# Mutating a helical minibinder against an RNA 2',3'-cyclic phosphodiesterase

The binder covers two helices and their adjoining loops on the RNA 2',3'-cyclic phosphodiesterase from Kiritimatiellales, a surface of aliphatic side chains and glycines bordered by polar residues.

Target sequence: METIRAFIAVDIGDELRAHLDGLQRRLKKVHADVRWVKPPDMHLTLAFLGALPVEQITPLQVLLDGGLQQIGPFELTAAGTGYYGRRGQPRTIWAGVEDCPPLKALQQRIAELLEAGGIEFDRKPFSPHLTLGRVKGRNHTESLLGKLEKYKAVELGRARITTVELIQSLLKPHGVEYGVLHRVALCTGNA

Starting binder, 63 residues: SSRRRLFRRIMRLARKYVKYMSKKERRSFIRIMLLALRFSGIRNLRSYKRALRKEIRRLEKKQ

All structures and binding outcomes here are computed predictions, not measurements. Each round is compared with the parent sequence, the best design up to that point, and its mutations are carried forward only where stated.

## The two contacting helices

Round 1 combines Arg5His, Ile10Leu and Met33Trp, and comes out behind in the prediction. The binder shifts: Leu10 lacks isoleucine's contact with target Val62, and Trp33 trades Val62 for Thr58 while keeping Pro59. Binder Arg9 also loses its salt bridge to target Asp65. Position 5 makes no lasting contact either way.

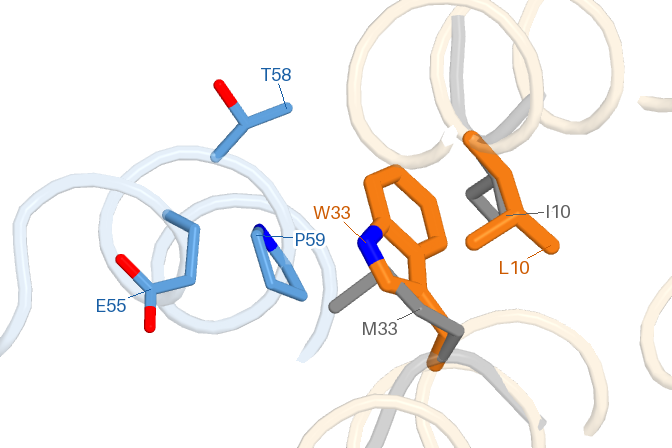
Met33Trp and Ile10Leu near Glu55, Thr58 and Pro59, with the parent overlaid on the new pose; old side chains are gray, new ones orange and target residues blue. Throughout, dashed lines are the polar contacts of just the one model drawn; the text goes by what most predictions agree on, which may be fewer bonds.

In round 2, Leu6Glu, Arg31Lys and Ala36Ser are predicted to impair binding severely. No reliable complex emerges. In the parent, Leu6 and Ala36 rest on target Gly66 and Val62/Leu63, respectively, where polar replacements may fit poorly. Lysine keeps the charge of Arg31 but lacks the guanidinium group suited to hydrogen bonding with the backbone of target Ala116 and Gly117.

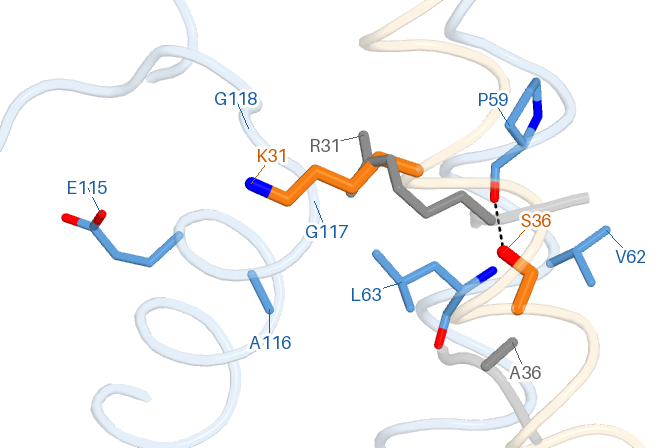
Ala36Ser and Arg31Lys beside target Val62, Leu63 and Glu115 to Gly118.

## Helix 2 beside target Arg109 and Ala116

Ser2Ala, Phe39Gly and Arg46Lys leave round 3 far behind in the prediction. The binder's placement becomes uncertain. The mutations remove the hydroxyl that bonds to target Gln69 and the ring lying against target Arg109, Glu112, Leu113 and Ala116; Arg46 has no regular partner. Glycine may also loosen helix 2.

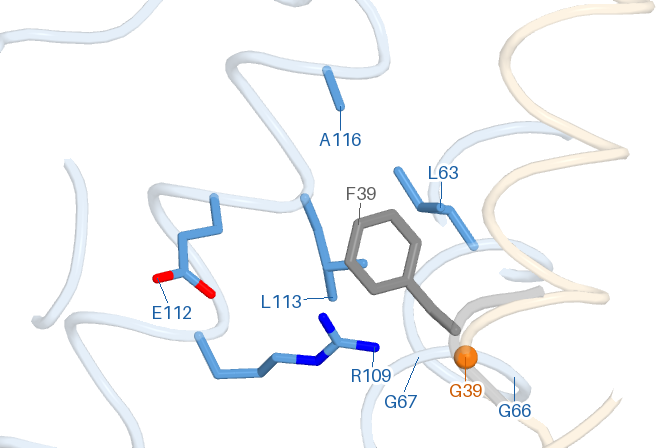
Phe39Gly facing target Arg109, Glu112, Leu113 and Ala116.

Round 4 brings Arg3Ile, Leu35Ala and Phe39Ala, which are predicted to improve binding greatly. Position 3 gives up only a glancing contact. Ala35 still touches target Ala116, and Ala39 sheds the ring's packing but keeps the backbone hydrogen bond to target Arg109. Binder Ser28 gains a hydrogen bond to target Gln56, although Ser2 and Ser40 lose backbone bonds. Small, helix-favoring alanines plausibly let helix 2 settle better. This becomes the parent sequence.

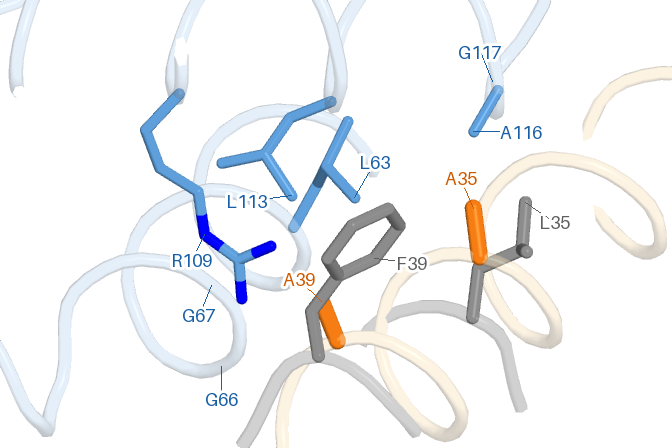
Phe39Ala and Leu35Ala opposite target Arg109, Leu113 and Ala116.

With Arg31Phe, Met33Tyr and Ala35Phe, round 5 falls well behind in the prediction. No dependable pose results. Phenylalanine cannot reproduce the hydrogen bonds that Arg31 now makes to the backbone of target Glu115 and Ala116. The other rings may crowd target Pro59, Val62 and Ala116.

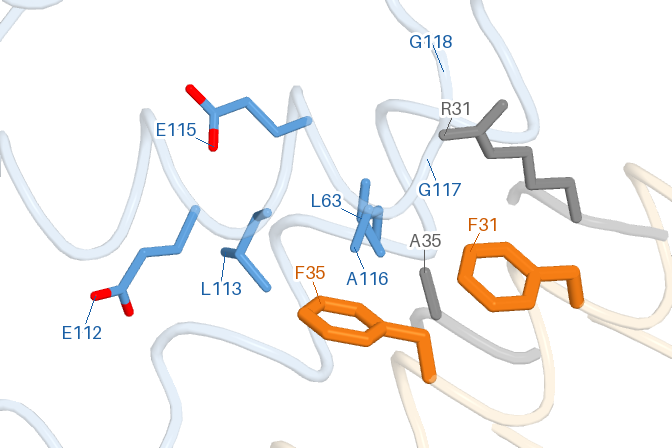
Arg31Phe and Ala35Phe near target Leu113 and Glu115 to Gly118.

Round 6, with Ile30Thr, Ser40Leu and Gln63Leu, is predicted to impair binding sharply. Binder positions 30 and 63 stay clear of the target. Ser40 skims target Gly66 and Gln69, whereas Leu40 brushes Arg109, Leu113 and Ala116 in a shifted pose. Binder Arg31 loses its bonds to the Glu115 and Ala116 backbone, a likely cost.

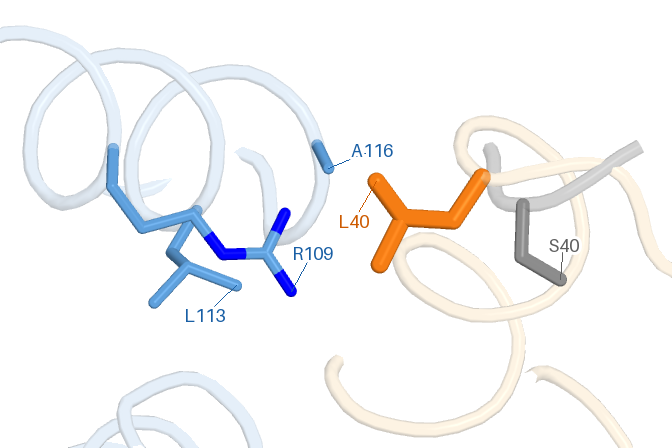
Ser40Leu near target Arg109, Leu113 and Ala116, with the parent overlaid on the new pose.

Leu13Ile, Ala36Ser and Ala39Val put round 7 a long way behind in the prediction. Ile13 stays on target Thr58, Ser36 adds a hydrogen bond to the target Leu63 backbone, and Val39 gains packing on target Gly67 and Leu113. However, binder Arg31 exchanges its Glu115 and Ala116 bonds for Gly117. The added bulk may displace the helix enough to outweigh the new contacts.

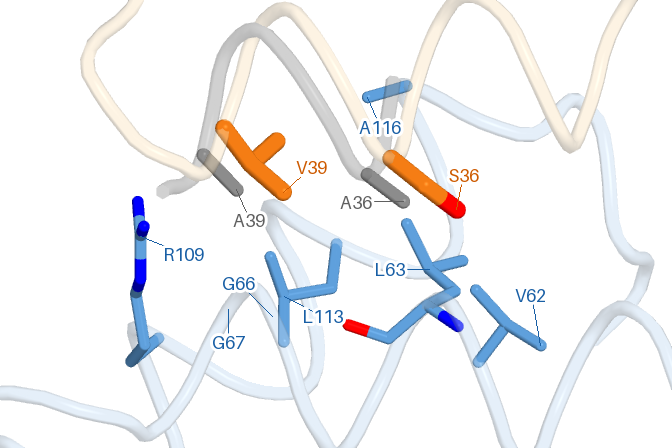
Ala39Val and Ala36Ser against target Val62, Leu63, Gly67, Arg109 and Leu113.

## Helix 2 across the groove between the target helices

In round 8, Glu25Tyr, Ile32Met and Ala35Phe are predicted to impair binding heavily. The model cannot place the binder with confidence. Tyr25 removes a like-charge pairing with target Glu55, so suspicion falls more on the ring at 35 and the loss of Ile32, which nests among target Gln56, Pro59, Leu63, Gly117 and Ile119.

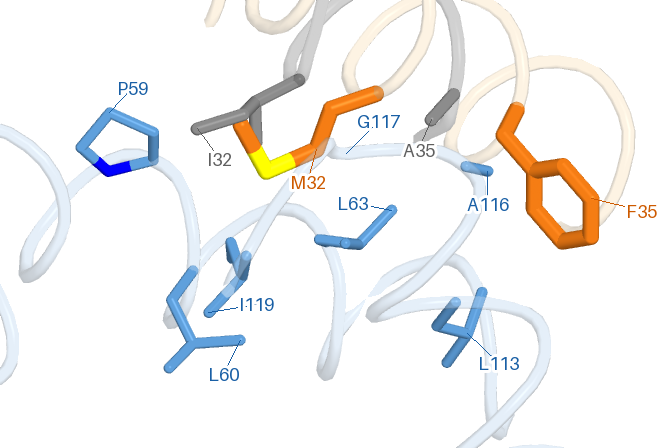
Ile32Met and Ala35Phe among target Pro59, Leu63, Ala116, Gly117 and Ile119.

Round 9 introduces Glu25Pro, Ala35Leu and Ala39Tyr, and comes out behind in the prediction. Pro25 lets go of target Glu55, Leu35 remains on target Ala116, and Tyr39 packs against target Arg109 and Leu113 without the backbone bond. Despite gains elsewhere, binder Ser28 and Arg31 lose their bonds to Gln56 and Glu115, respectively. Restoring bulk appears to undo part of the fit from round 4.

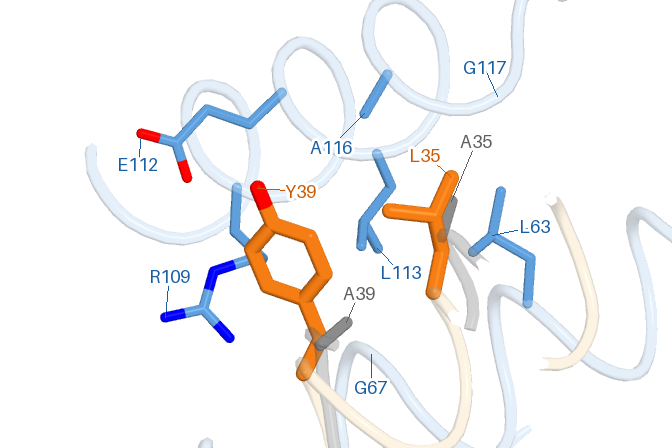
Ala39Tyr and Ala35Leu beside target Arg109, Leu113 and Ala116.

For round 10, Arg31Gly, Ala36Tyr and Ser40Lys are predicted to impair binding drastically. No credible arrangement is found. Glycine removes the side chain that holds the target backbone, and tyrosine probably cannot fit where Ala36 meets target Val62 and Leu63. Ser40 offers only marginal contact to lose.

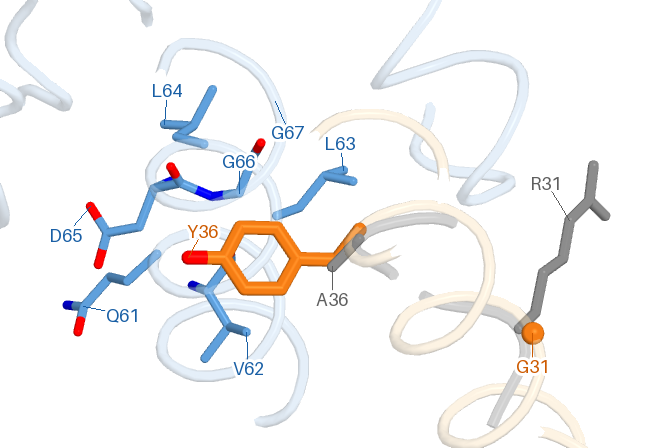
Ala36Tyr and Arg31Gly overlaid on the parent's pose, with target Gln61 to Gly67.

Round 11 carries Leu6Phe, Ile32Met and Arg46Ala and ends up behind in the prediction. Phe6 turns a faint touch on target Val62 and Gly66 into real packing, and position 46 remains uninvolved. Met32 keeps most of isoleucine's neighbors but loses target Leu63, suggesting that an unbranched chain fills this hollow less well.

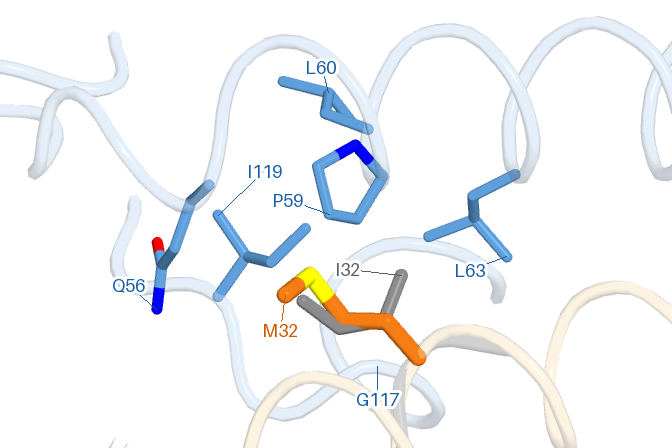
Ile32Met amid target Gln56, Pro59, Leu63, Gly117 and Ile119.

Leu6Asn, Arg31Asn and Met33Ile are predicted to impair binding greatly in round 12. The docking is again unresolved. Asparagine is probably too short to reach the target backbone as Arg31 does, and it brings polarity near target Val62 at position 6. Branched Ile33 may not follow methionine's path over target Pro59 and Val62.

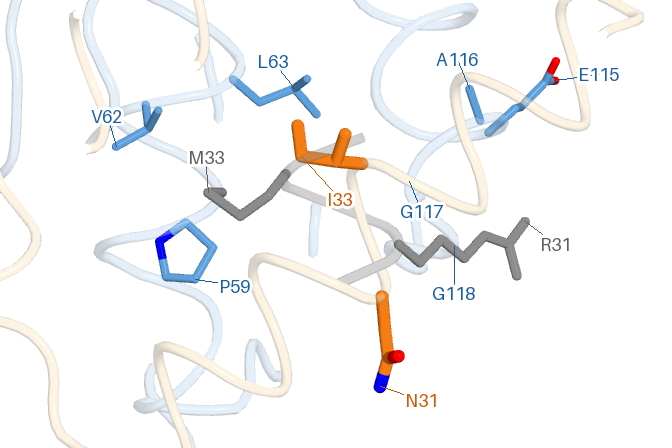
Arg31Asn and Met33Ile near target Pro59, Val62, Glu115 and Ala116.

In round 13, Arg5His, Ser28His and Phe29Trp come out about level with the parent in the prediction. His5 has no lasting contact, and Trp29 covers target Pro59 as phenylalanine does. His28 keeps the bond to target Gln56 and also reaches the Gly117 and Gly118 backbone. Packing lost by binder Glu25, Arg31 and Ile32 may offset this. The parent is retained.

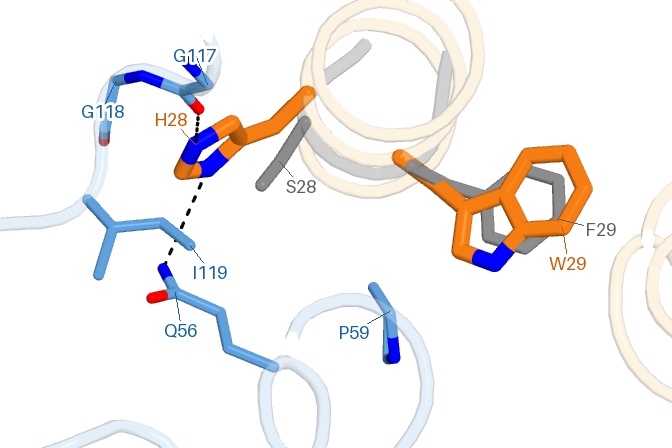
Ser28His and Phe29Trp by target Gln56, Pro59, Gly117 and Gly118.

Round 14 joins Glu25Ala, Ile32Thr and Ala36Met, and lands far behind in the prediction. No trustworthy pose appears. Ala25 removes the acid beside target Glu55, but threonine is smaller and more polar than Ile32 in its largely nonpolar hollow, and Met36 likely overfills the space at target Val62 and Leu63.

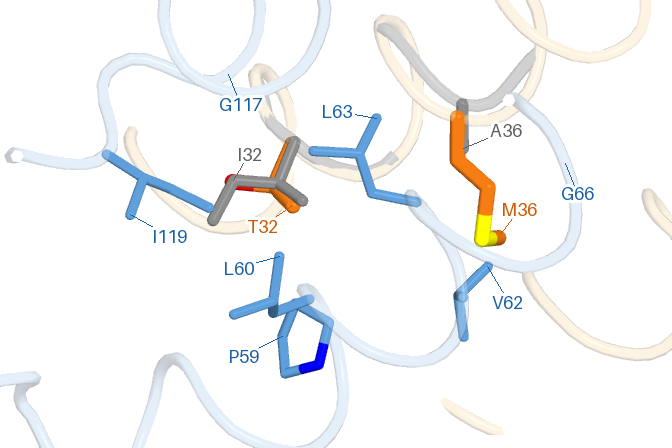
Ile32Thr and Ala36Met overlaid on the parent's pose, near target Pro59, Val62, Leu63 and Ile119.

## The rim and the Ala116 face

Leu6Phe, Glu25Gln and Tyr48His are predicted to improve binding in round 15. Where leucine only grazes the surface, Phe6 lies across target Val62, Asp65 and Gly66. Gln25 keeps the contact with target Glu55 without the like charge, and position 48 is away from the interface. Both the packing and the charge relief plausibly help, though Phe6 does not suffice in round 11. This design becomes the parent sequence.

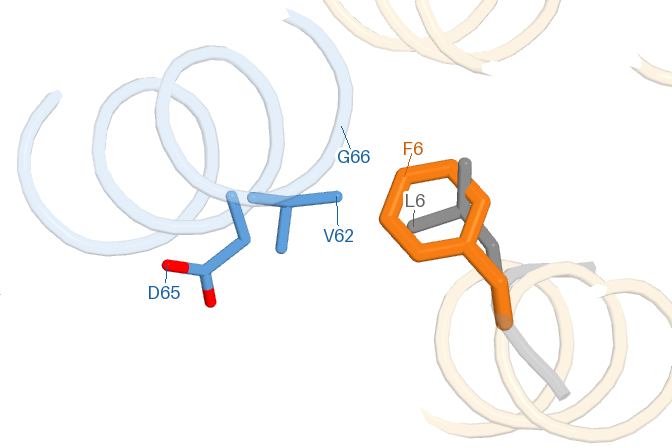
Leu6Phe over target Val62, Asp65 and Gly66.

Round 16, with Ser40Phe, Lys61Arg and Gln63Leu, comes out behind in the prediction. Phe40 keeps the backbone bond that Ser40 now makes to target Gln69 and adds packing on Gly66 and Gln69. Binder Gln25 gains a bond to target Glu55, while binder positions 61 and 63 stay uninvolved. These contacts do not explain the decline.

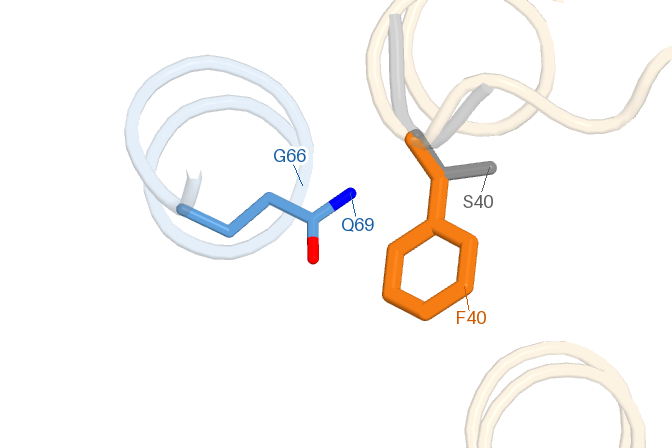
Ser40Phe beside target Gly66 and Gln69.

In round 17, Ile10Met, Leu13Lys and Ala35Phe are predicted to impair binding substantially. Met10 stays on target Val62, but Lys13 only skirts the target Thr58 that leucine covers. Phe35 spreads from target Ala116 onto Leu63 and Gly117, perhaps acting as a wedge. The pose moves, and binder Arg9 loses its salt bridge to target Asp65.

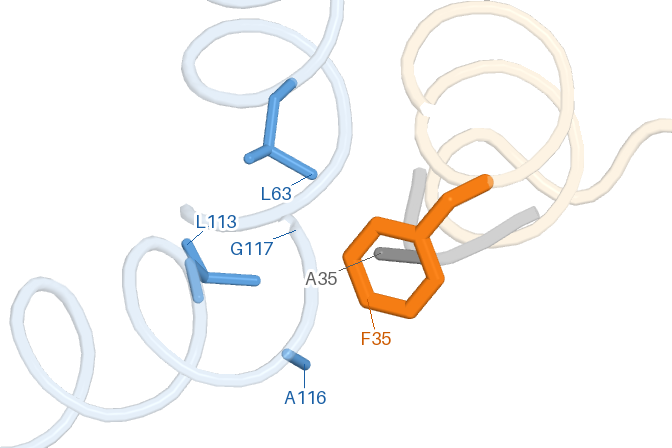
Ala35Phe against target Leu63, Leu113, Ala116 and Gly117.

Gln25Asp, Arg31Ala and Ala39Ile send round 18 far behind in the prediction. The complex cannot be modelled reliably. Asp25 returns an acid to the vicinity of target Glu55, Ala31 cannot supply arginine's hydrogen bonds, and Ile39 may crowd the approach to target Arg109.

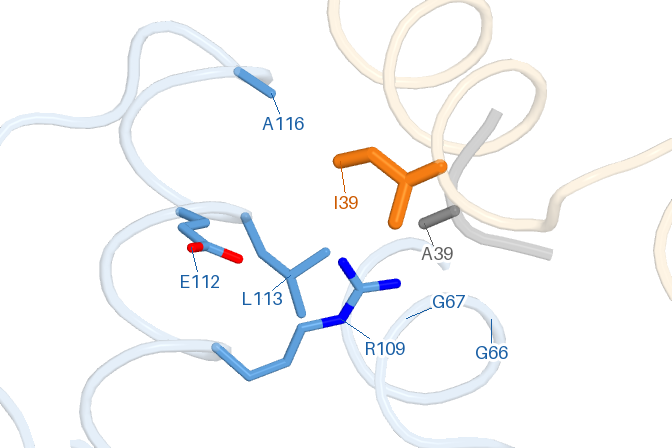
Ala39Ile facing target Gly67, Arg109, Leu113 and Ala116.

## What the predictions favor on this surface

The best design comes from round 15 and is predicted to bind far better than the starting one, with a confidently modelled interface. It carries Arg3Ile, Leu6Phe, Glu25Gln, Leu35Ala, Phe39Ala and Tyr48His.

Final binder: SSIRRFFRRIMRLARKYVKYMSKKQRRSFIRIMLAALRASGIRNLRSHKRALRKEIRRLEKKQ

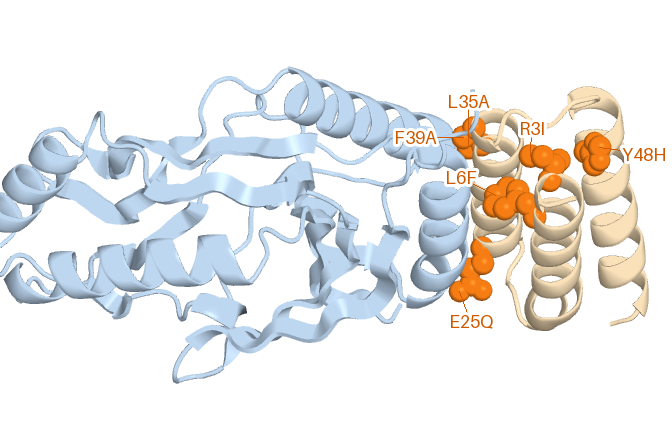
The final complex, with the target pale blue, the binder pale orange and side chains that differ from the start as orange spheres.

Because mutations come in groups, individual preferences are inferences. On binder helix 2, the predictions favor Arg31 bonding to the backbone of target Glu115 and Ala116; every variant replacing it loses a reliable pose. They favor branched Ile32 in the groove, Met33 over target Pro59 and Val62, and alanine at 35, 36 and 39, where the helix runs close to the target. Serine is the preferred residue at 40.

On binder helix 1, Phe6, Ile10 and Leu13 provide nonpolar cover for target Gly66, Val62 and Thr58, and Arg9 pairs with target Asp65. At the rim, the predictions favor neutral Gln25 beside target Glu55, a hydrogen-bonding side chain at 28 and an aromatic ring at 29. They argue against an acid at 25, polar residues on the nonpolar contacts, glycine within helix 2, and extra bulk at 35, 36, 39 or 40, even when it adds contacts.